Interviewer: A tryptophan, the only one in its chain, marks this site on our target, a DUF1801 domain-containing protein from Bacteroidota.

The target sequence is: MKTTLEAYYTKQPEAIRECLLALKAIVLRLDARITHVRKFQIPFFYLGNRKLAFLWVNRKKLLFGFVTDKSVLPQQEGTRKRNHFETIEINPDEDIPQEYIVARLQALITLYDECDGGMCQTAYPL

The starting minibinder, of 80 residues, is: QSIREKFIRLANLAKKYGVPDKDANKILDIFLSEYEEEVKENGKDEKKLFKKFAKEMLFDLFNLEDEEEEVESFIEKLAQ

The predicted pose of the binder on its target:
């Protein structure tokens, strides 16, 4: 049996699958450059070569993950840059917090674009 | 050594090299859960699958490339 991106979605119970597909649409509509692949064993989203977001289902728990790619993080003395991860739990029986997700992802996309332009050192969110 | 313990040891190696505890623990939970599901669905060559997951976790996600020899040796021993 193959472990494709499509297989990840189709193996989920209907309510969870419908919620995942809605989340996928929300993310992909933000920017045409966003790509969607199964990476790190879960549905993952990239902007170019930078990690952006992911979806994870564990039994009946659905998580939406935000990734701040290490490439936009400042180098701190005595430490190495690492990707940052934040997750929120999505209840498939409730409304998706779309405004929050969109706002967070738009901020990341802007940060990534500014970094590609060579115009800014990144700053951690407060 | 149980598979959960093996993944905990992978997360601990990441923490040793500066990955924050909360990130290492969250990624541990994801990778362990997905590994167990993959074994159930495909059921074969668990050693190869474990090495694949461990390398994705430590190299691709946690960026431990500077420690490549130690990480590869660690994964190989742990996969035994």
């Amino acid at each position: 049996m193959k472990t494709t991106l499509e297989a990840y979605y189709t193996k989920q119970p209907e309510a969870i699958r419908e919620c995942l597909l809605a989340l996928k649409a929300i993310v992909l509509r933000l920017d045409a450059r966003i790509t969607h692949v199964r990476k790190f064993q879960i549905p993952f989203f990239y902007l170019g070569n930078r990690k952006l977001a992911f979806l994870w289902v564990n039994r009946k728990k659905l998580l939406f993950g935000f990734v701040t790619d290490k490439s936009v993080l400042p180098q701190q003395e005595g430490t190495r840059k690492r990707n940052h991860f934040e997750t929120i739990e999505i209840n498939p029986d409730e409304d998706i917090p779309q405004e929050y997700i969109v706002a967070r992802l738009q901020a990341l996309i802007t940060l990534y674009d500014e970094c590609d332009g060579g115009m800014c050192q990144t700053a951690y969110p407060l | 050594q149980s598979i959960r313990e093996k993944f905990i040891r992978l997360a601990n190696l990441a923490k040793k090299y500066g990955v924050p505890d909360k990130d290492a623990n969250k990624i541990l939970d994801i990778f362990l859960s997905e590994y167990e599901e993959e074994v159930k669905e495909n059921g074969k060559d668990e050693k190869k699958l474990f090495k694949k997951f461990a390398k994705e976790m430590l190299f691709d996600l946690f960026n431990l490339e500077d420690e490549e020899e130690e990480v590869e040796s660690f994964i190989e021993k742990l996969a035994q």

How do they meet?

Designer: All structures and outcomes here are computed predictions, not measurements. The binder's second helix crosses target Trp56, Phe54, Ile42 and Phe85, all on strands. Its third helix meets target Phe40, Lys39 and Lys51, and the following loop reaches target Lys70 and Arg80. Each variant edits the best binder so far, the template.

Interviewer: What happens with Tyr17→Leu + Ile30→Ser + Ala54→Val + Asn63→Asp?

Designer: Tyr17's backbone hydrogen-bonds to target Arg82, Ile30 rests on target Ile42, Phe54 and Trp56, Asn63 meets target Lys70, and Ala54 has no steady partner. The variant scores far below the template, with no reliable placement. Serine may leave the hydrophobic patch uncovered, though no edit is isolated.

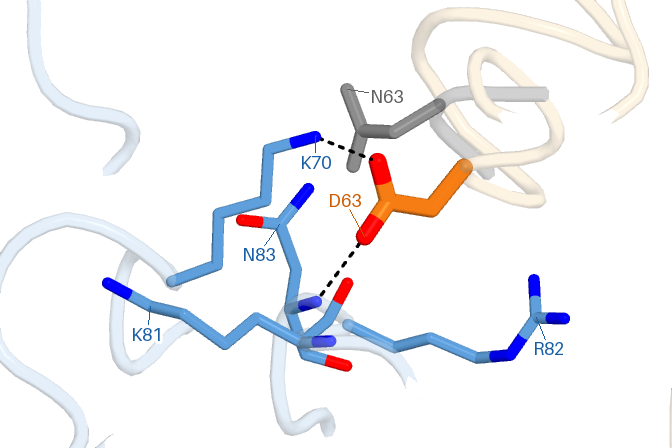
Asn63→Asp near target Lys70, Arg82 and Asn83, with the old side chain gray, the new one orange and target residues blue. Throughout, dashed lines are the polar contacts of just the one model drawn; some don't hold up in repeat predictions, and the text doesn't count them.

Interviewer: And Ile27→Leu + Glu41→Ala + Glu56→Arg + Phe62→Tyr?

Designer: Ile27 lies against target Phe85 and Glu56 hydrogen-bonds to target Gln41, while Glu41 and Phe62 only graze the target. Predicted affinity falls sharply. The docking is too uncertain to show why.

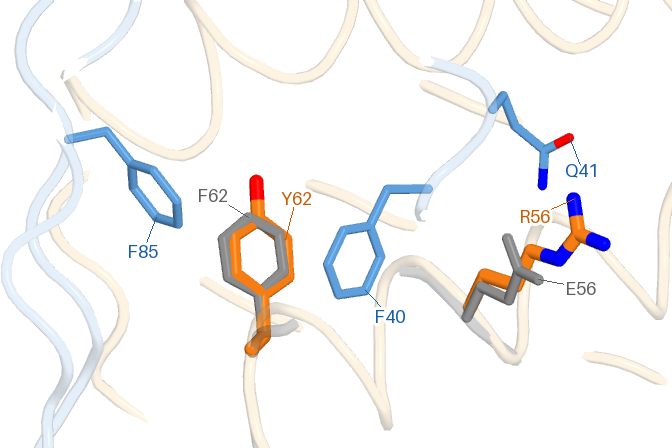
Glu56→Arg + Phe62→Tyr, overlaid on the template's pose, by target Phe40, Gln41 and Phe85.

Interviewer: What about Ile30→Ser + Glu38→Ser + Leu61→Met?

Designer: Ile30 covers the patch around target Trp56, Glu38 skims target Thr3, and Leu61 sits among target Phe40, Lys51 and Phe85. The predicted effect is strongly negative, leaving no dependable pose. The recurring serine at binder position 30 is a suspect.

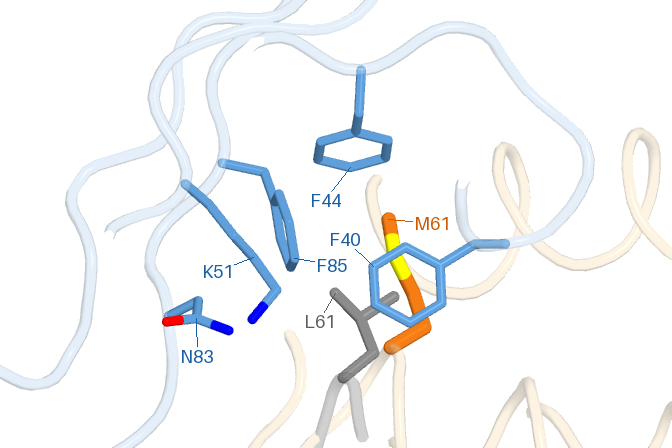
Leu61→Met among target Phe40, Phe44, Lys51 and Phe85.

Interviewer: What does Phe31→Gln do alone?

Designer: Phe31, on the second helix, leans on target Phe40. The variant comes out behind in the prediction, its placement unresolved. A polar amide probably substitutes poorly for contact between aromatic rings.

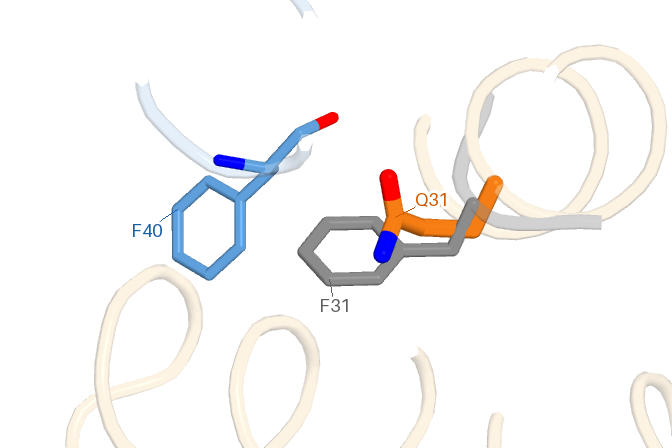
Phe31→Gln beside target Phe40.

Interviewer: How does Tyr17→Leu + Asp29→Glu + Phe31→Met + Leu61→Asn fare?

Designer: Tyr17 meets target Arg82, Asp29 touches target Trp56, and Phe31 and Leu61 share target Phe40. This set is expected to reduce affinity greatly. No clear pose emerges, but asparagine may be too short and polar for Leu61's aromatic surroundings.

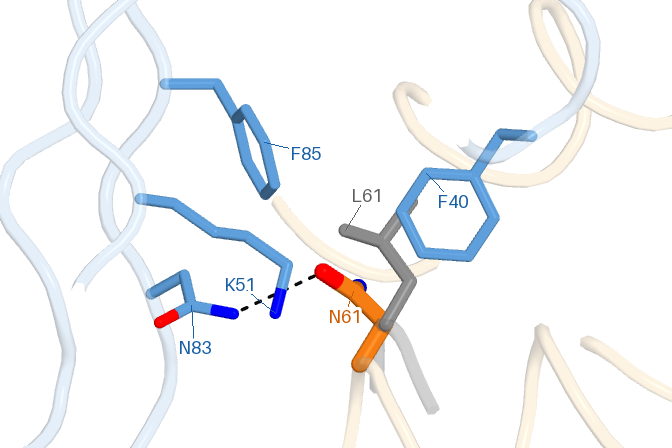
Leu61→Asn among target Phe40, Lys51, Asn83 and Phe85.

Interviewer: And Glu37→Lys + Phe53→Tyr + Leu61→Met?

Designer: Glu37 forms a salt bridge with target Lys11, Phe53 rests on target Gln41, and Leu61 contacts target Phe40, Lys51 and Phe85. Predicted affinity rises sharply, and this becomes the template. Lys37 hydrogen-bonds to the backbone of target Val57, Tyr53 just brushes target Gln41, and Met61 keeps leucine's partners while adding target Phe44. Binder Ser33 also gains a hydrogen bond to target Asn58. The longer, flexible methionine may fill the aromatic pocket better, but the credit belongs to the set.

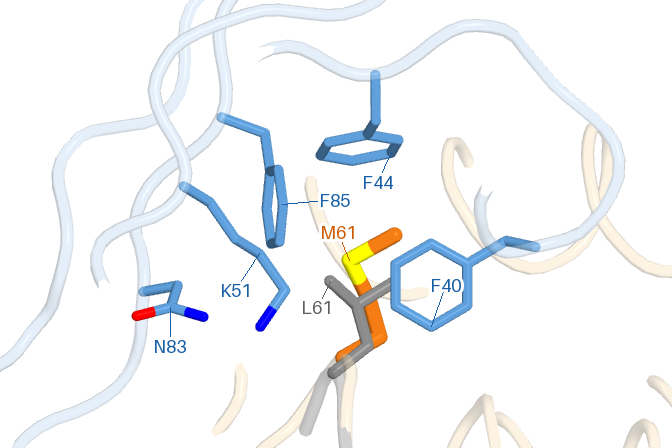
Leu61→Met among target Phe40, Phe44, Lys51 and Phe85.

Interviewer: What about Asn63→Asp by itself?

Designer: Asn63, in the loop, touches target Lys70 and hydrogen-bonds to target Asn83 and, through its backbone, target Arg82. The variant scores above the template and replaces it. Asp63 retains only the backbone bond, so contacts do not explain the gain. Its negative charge may suit the nearby lysines and arginines. The same edit appears in the first variant, so a losing combination need not condemn every member.

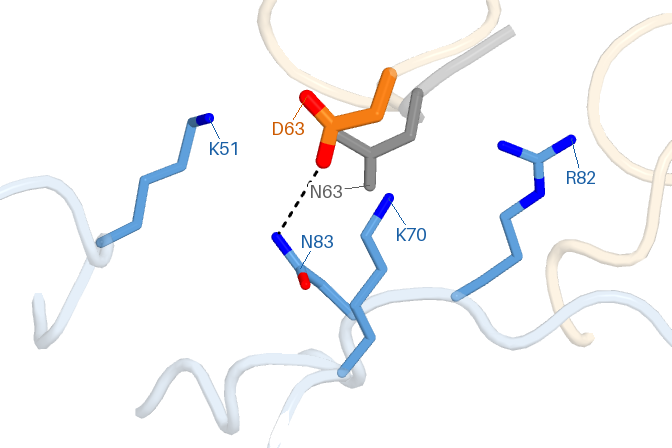
Asn63→Asp near target Lys51, Lys70, Arg82 and Asn83.

Interviewer: What follows from Glu34→Gln + Glu38→Phe + Tyr53→Ala + Asp60→Glu?

Designer: Glu34 hydrogen-bonds to target Trp56. Tyr53 and, faintly, Glu38 touch target Gln41. Asp60 pairs with target Lys39 and Lys51 while lying against target Phe40. The variant comes out far behind in the prediction. The binder shifts, and Gln34 bonds to the backbone of target Val57 instead. Glu60 keeps the salt bridges, but it and binder Phe31 lose target Phe40. Preserving charge pairs is apparently not enough.

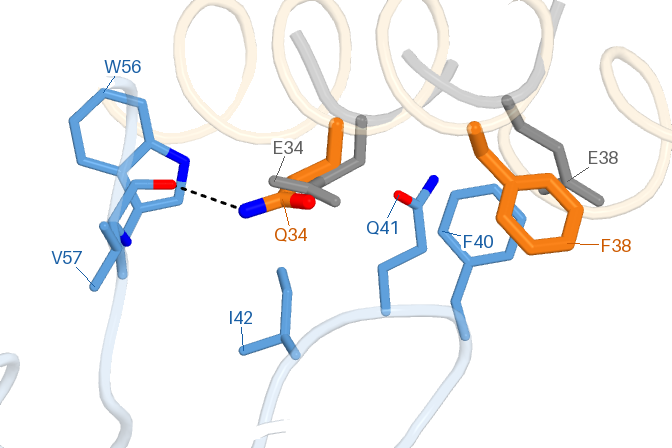
Glu34→Gln + Glu38→Phe near target Gln41, Ile42, Trp56 and Val57.

Interviewer: And Asp29→Arg + Glu38→Met + Met61→Gln + Glu67→Arg?

Designer: Asp29 and Glu38 hardly reach the target, Met61 occupies the aromatic pocket, and Glu67 pairs with target Arg80 and Arg82. The predicted effect is heavily negative, with no settled docking. A polar group in the pocket and an arginine facing arginines are both plausible causes.

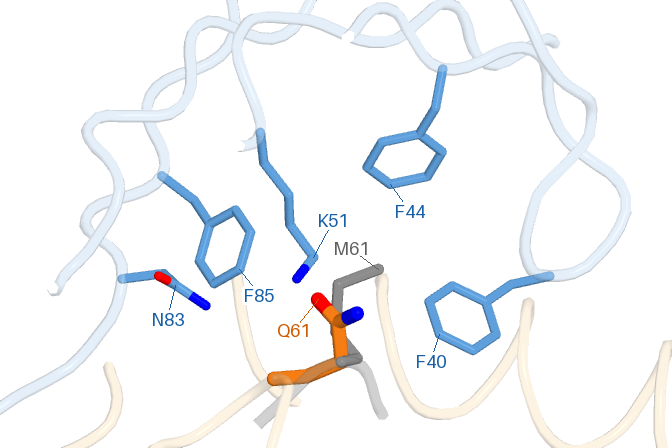
Met61→Gln among target Phe40, Phe44, Lys51 and Phe85.

Interviewer: How about Gly18→Trp + Tyr53→Asn + Asp60→Val?

Designer: Gly18, in a loop, grazes target Arg82, Tyr53 meets target Gln41, and Asp60 bridges target Lys39 and Lys51. This scores far below the template and cannot be placed reliably. Valine cannot form salt bridges, and replacing glycine may strain the loop.

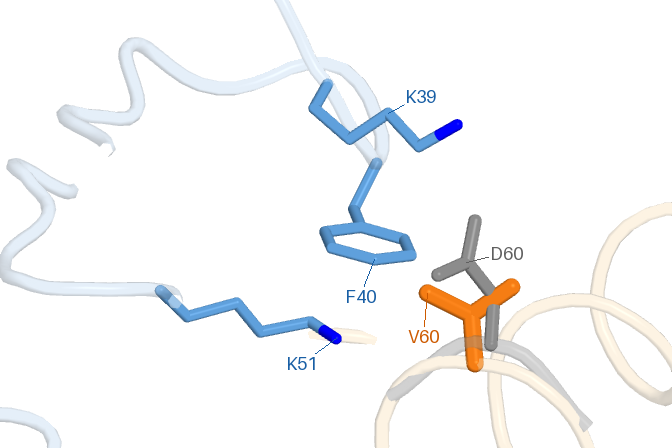
Asp60→Val, overlaid on the template's pose, by target Lys39, Phe40 and Lys51.

Interviewer: What does Phe31→Gln do on the current template?

Designer: Phe31 still rests on target Phe40. Predicted affinity falls steeply. The binder moves, Gln31 meets target Trp56 and Asn58, and binder Ile30 loses target Phe54. The ring likely helps hold the helix in register.

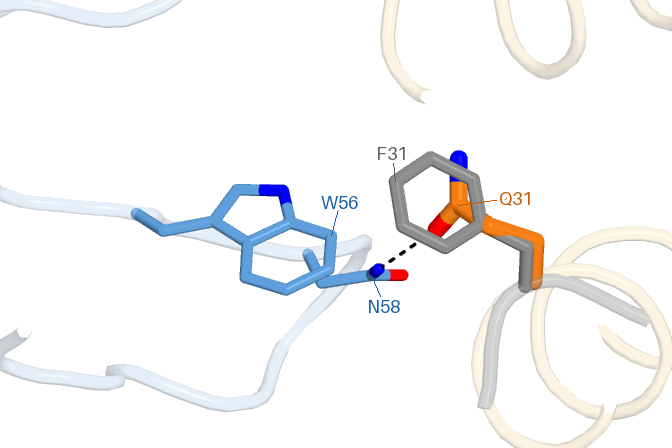
Phe31→Gln near target Trp56 and Asn58, with the template overlaid on the variant's pose.

Interviewer: And Tyr17→Leu + Lys26→Leu + Leu28→Ala + Asp29→Asn?

Designer: Tyr17's backbone bonds to target Arg82, Lys26 lies on target Thr87, Leu28 has no steady partner, and Asp29 brushes target Trp56. The predicted effect is positive, and all four edits carry forward. Their own contacts hardly change, leaving the cause unclear. Elsewhere, target Arg82 trades its bond to binder Asp63 for contact with binder Leu64 and a salt bridge with binder Asp66, which may contribute.

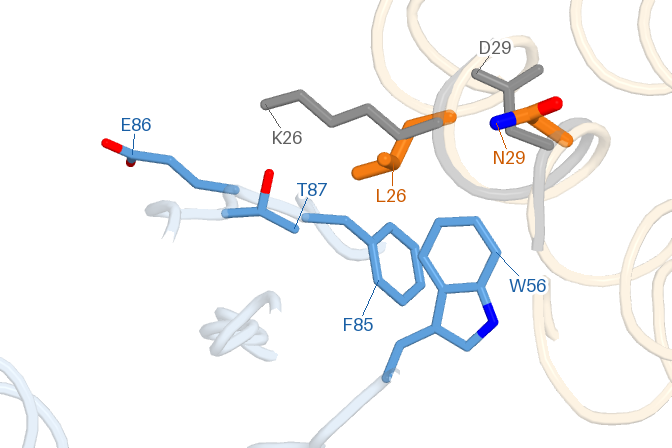
Lys26→Leu + Asp29→Asn near target Trp56, Phe85 and Thr87.

Interviewer: What about Asp23→Glu + Ile30→Asn + Glu41→Asp + Phe62→Leu?

Designer: Asp23 hydrogen-bonds to the backbone of target Phe85, a residue binder Phe62 also touches. Ile30 covers target Phe54 and Trp56, while Glu41 makes no lasting contact. The variant lands far behind in the prediction, without a trustworthy pose. Polarity at binder position 30 is again suspect, as are the changes around target Phe85.

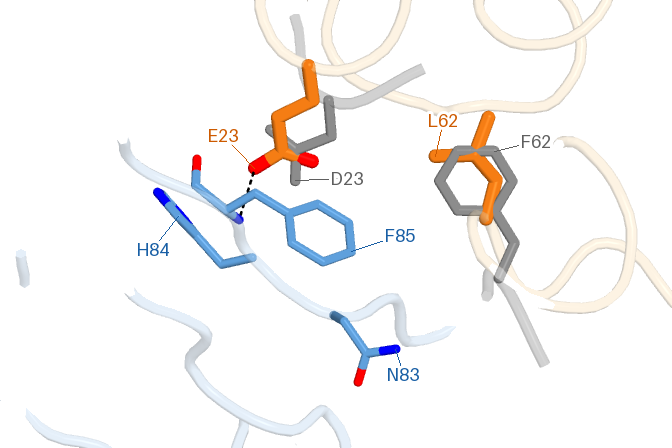
Asp23→Glu + Phe62→Leu near target Asn83, His84 and Phe85.

Interviewer: What happens on reverting one position, Leu26→Lys?

Designer: Leu26 sits against target Thr87. Predicted affinity is essentially unchanged, so the template keeps leucine. Lys26 preserves that contact, probably through its long carbon chain, and adds a hydrogen bond to the same threonine. Leucine here therefore seems unnecessary for the earlier gain.

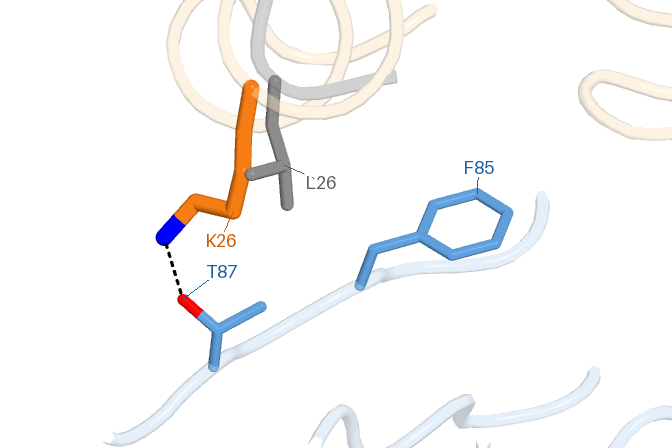
Leu26→Lys beside target Phe85 and Thr87.

Interviewer: And Phe31→Val + Ser33→Phe + Leu64→Trp?

Designer: Phe31 meets target Phe40, Ser33 touches target Trp56 and bonds to target Asn58, and Leu64 lies against target Arg82. These edits are expected to reduce affinity substantially. The new residues keep those neighbours, but phenylalanine lacks serine's hydroxyl, and binder Lys37 loses its bond to target Val57. Altered side-chain sizes may spoil the helix's fit.

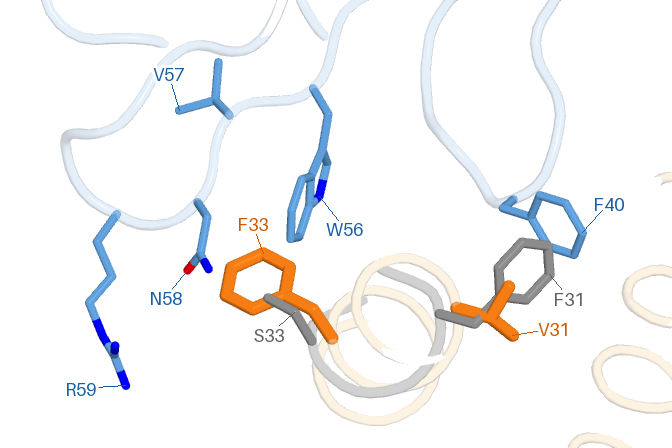
Phe31→Val + Ser33→Phe near target Phe40, Trp56 and Asn58.

Interviewer: How does Pro20→Ile + Glu56→Lys + Phe62→Met + Asp63→Arg fare?

Designer: Pro20, Glu56 and Phe62 touch target His84, Phe40 and Phe85 respectively, and Asp63 skims target Lys70 and Arg82. The variant scores far below the template, its docking uncertain. Turning acids into bases may bring repulsion from this positively charged region.

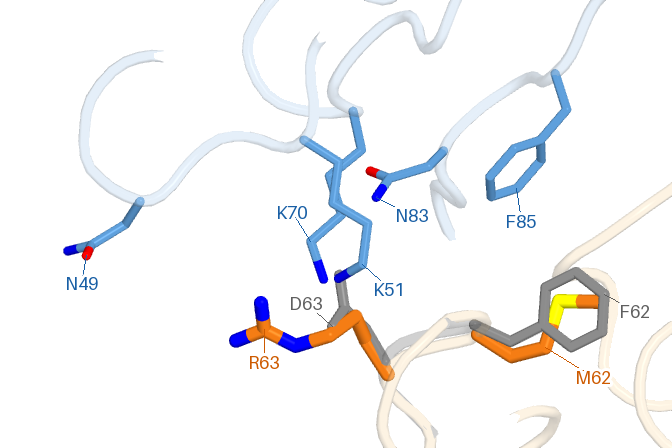
Phe62→Met + Asp63→Arg, overlaid on the template's pose, by target Lys51, Lys70 and Phe85.

Interviewer: What does Glu34→Ala do?

Designer: Glu34 lies across target Gln41 and Ile42 and hydrogen-bonds to target Trp56. The predicted effect is large and negative. Ala34 reaches only target Gln41, and binder Ser33 and Lys37 lose their hydrogen bonds too. Glutamate seems to support this whole stretch of polar contacts.

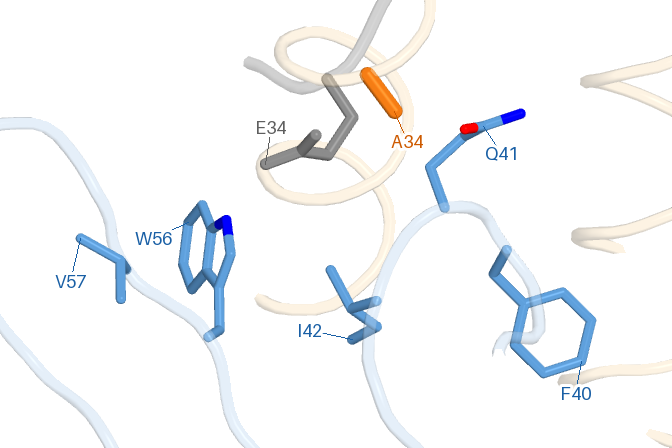
Glu34→Ala near target Gln41, Ile42, Trp56 and Val57.

Interviewer: And Asp63→Tyr?

Designer: Asp63 has only glancing contact with target Lys70 and Arg82. Predicted affinity falls. Tyr63 hydrogen-bonds to target Lys51 and touches target Lys70 and Asn83, but binder Asp66 loses its salt bridge to target Arg82. Negative charge may matter more here than added contact.

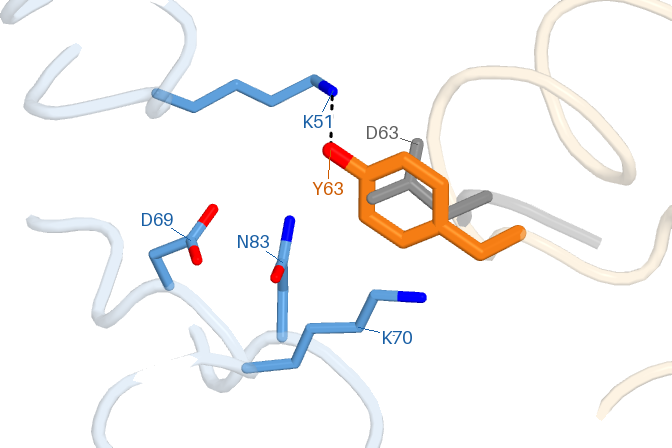
Asp63→Tyr near target Lys51, Lys70 and Asn83.

Interviewer: What about Glu41→Val + Glu56→Gln + Phe62→Arg?

Designer: Glu41 has no steady partner, Glu56 rests on target Phe40, and Phe62 on target Phe85. The variant comes out far behind in the prediction, with no convincing placement. Arginine may fit poorly there, and all three edits make the binder less negative against a basic site.

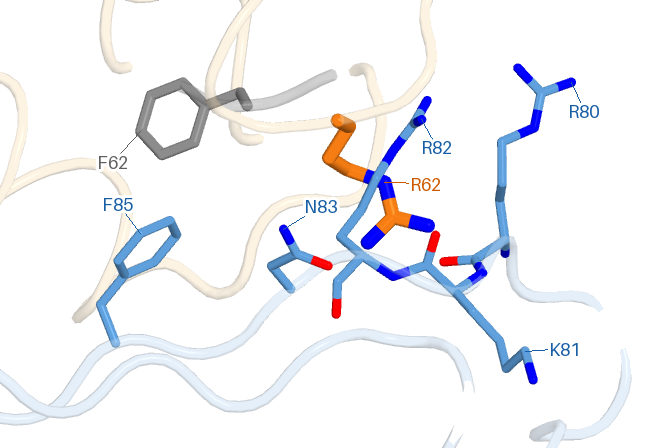
Phe62→Arg, overlaid on the template's pose, by target Arg80, Arg82 and Phe85.

Interviewer: Which design is best overall?

Designer: It carries Tyr17→Leu + Lys26→Leu + Leu28→Ala + Asp29→Asn + Glu37→Lys + Phe53→Tyr + Leu61→Met + Asn63→Asp. It scores far above the start, with a confidently predicted interface.

Its sequence is: QSIREKFIRLANLAKKLGVPDKDANLIANIFLSEYEKEVKENGKDEKKLFKKYAKEMLFDMFDLEDEEEEVESFIEKLAQ

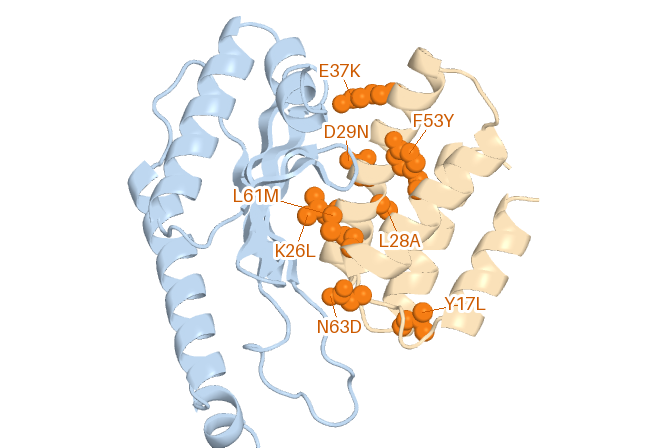
The final complex, target pale blue and binder pale orange, with side chains that differ from the start as orange spheres.

Interviewer: What does this target want from a binder?

Designer: The predictions favor hydrophobic cover for its aromatic residues: binder Ile30 on target Phe54 and Trp56, binder Phe31 on target Phe40, binder Ile27 and Phe62 on target Phe85, and binder Met61 reaching target Phe44. Around that core, they favor hydrogen bonds from binder Asp23, Ser33, Glu34 and Lys37, and acids at binder positions 60, 63, 66 and 67 facing the target's lysines and arginines.

Single edits give the firmest support to binder Phe31, Glu34 and Asp63, and show that position 26 accepts leucine or lysine. The rest is inferred from contacts and combined edits. On that evidence, the predictions favor avoiding polar residues at binder positions 30, 31 and 61, a shortened side chain at 34, and positive charge at 62, 63 and 67.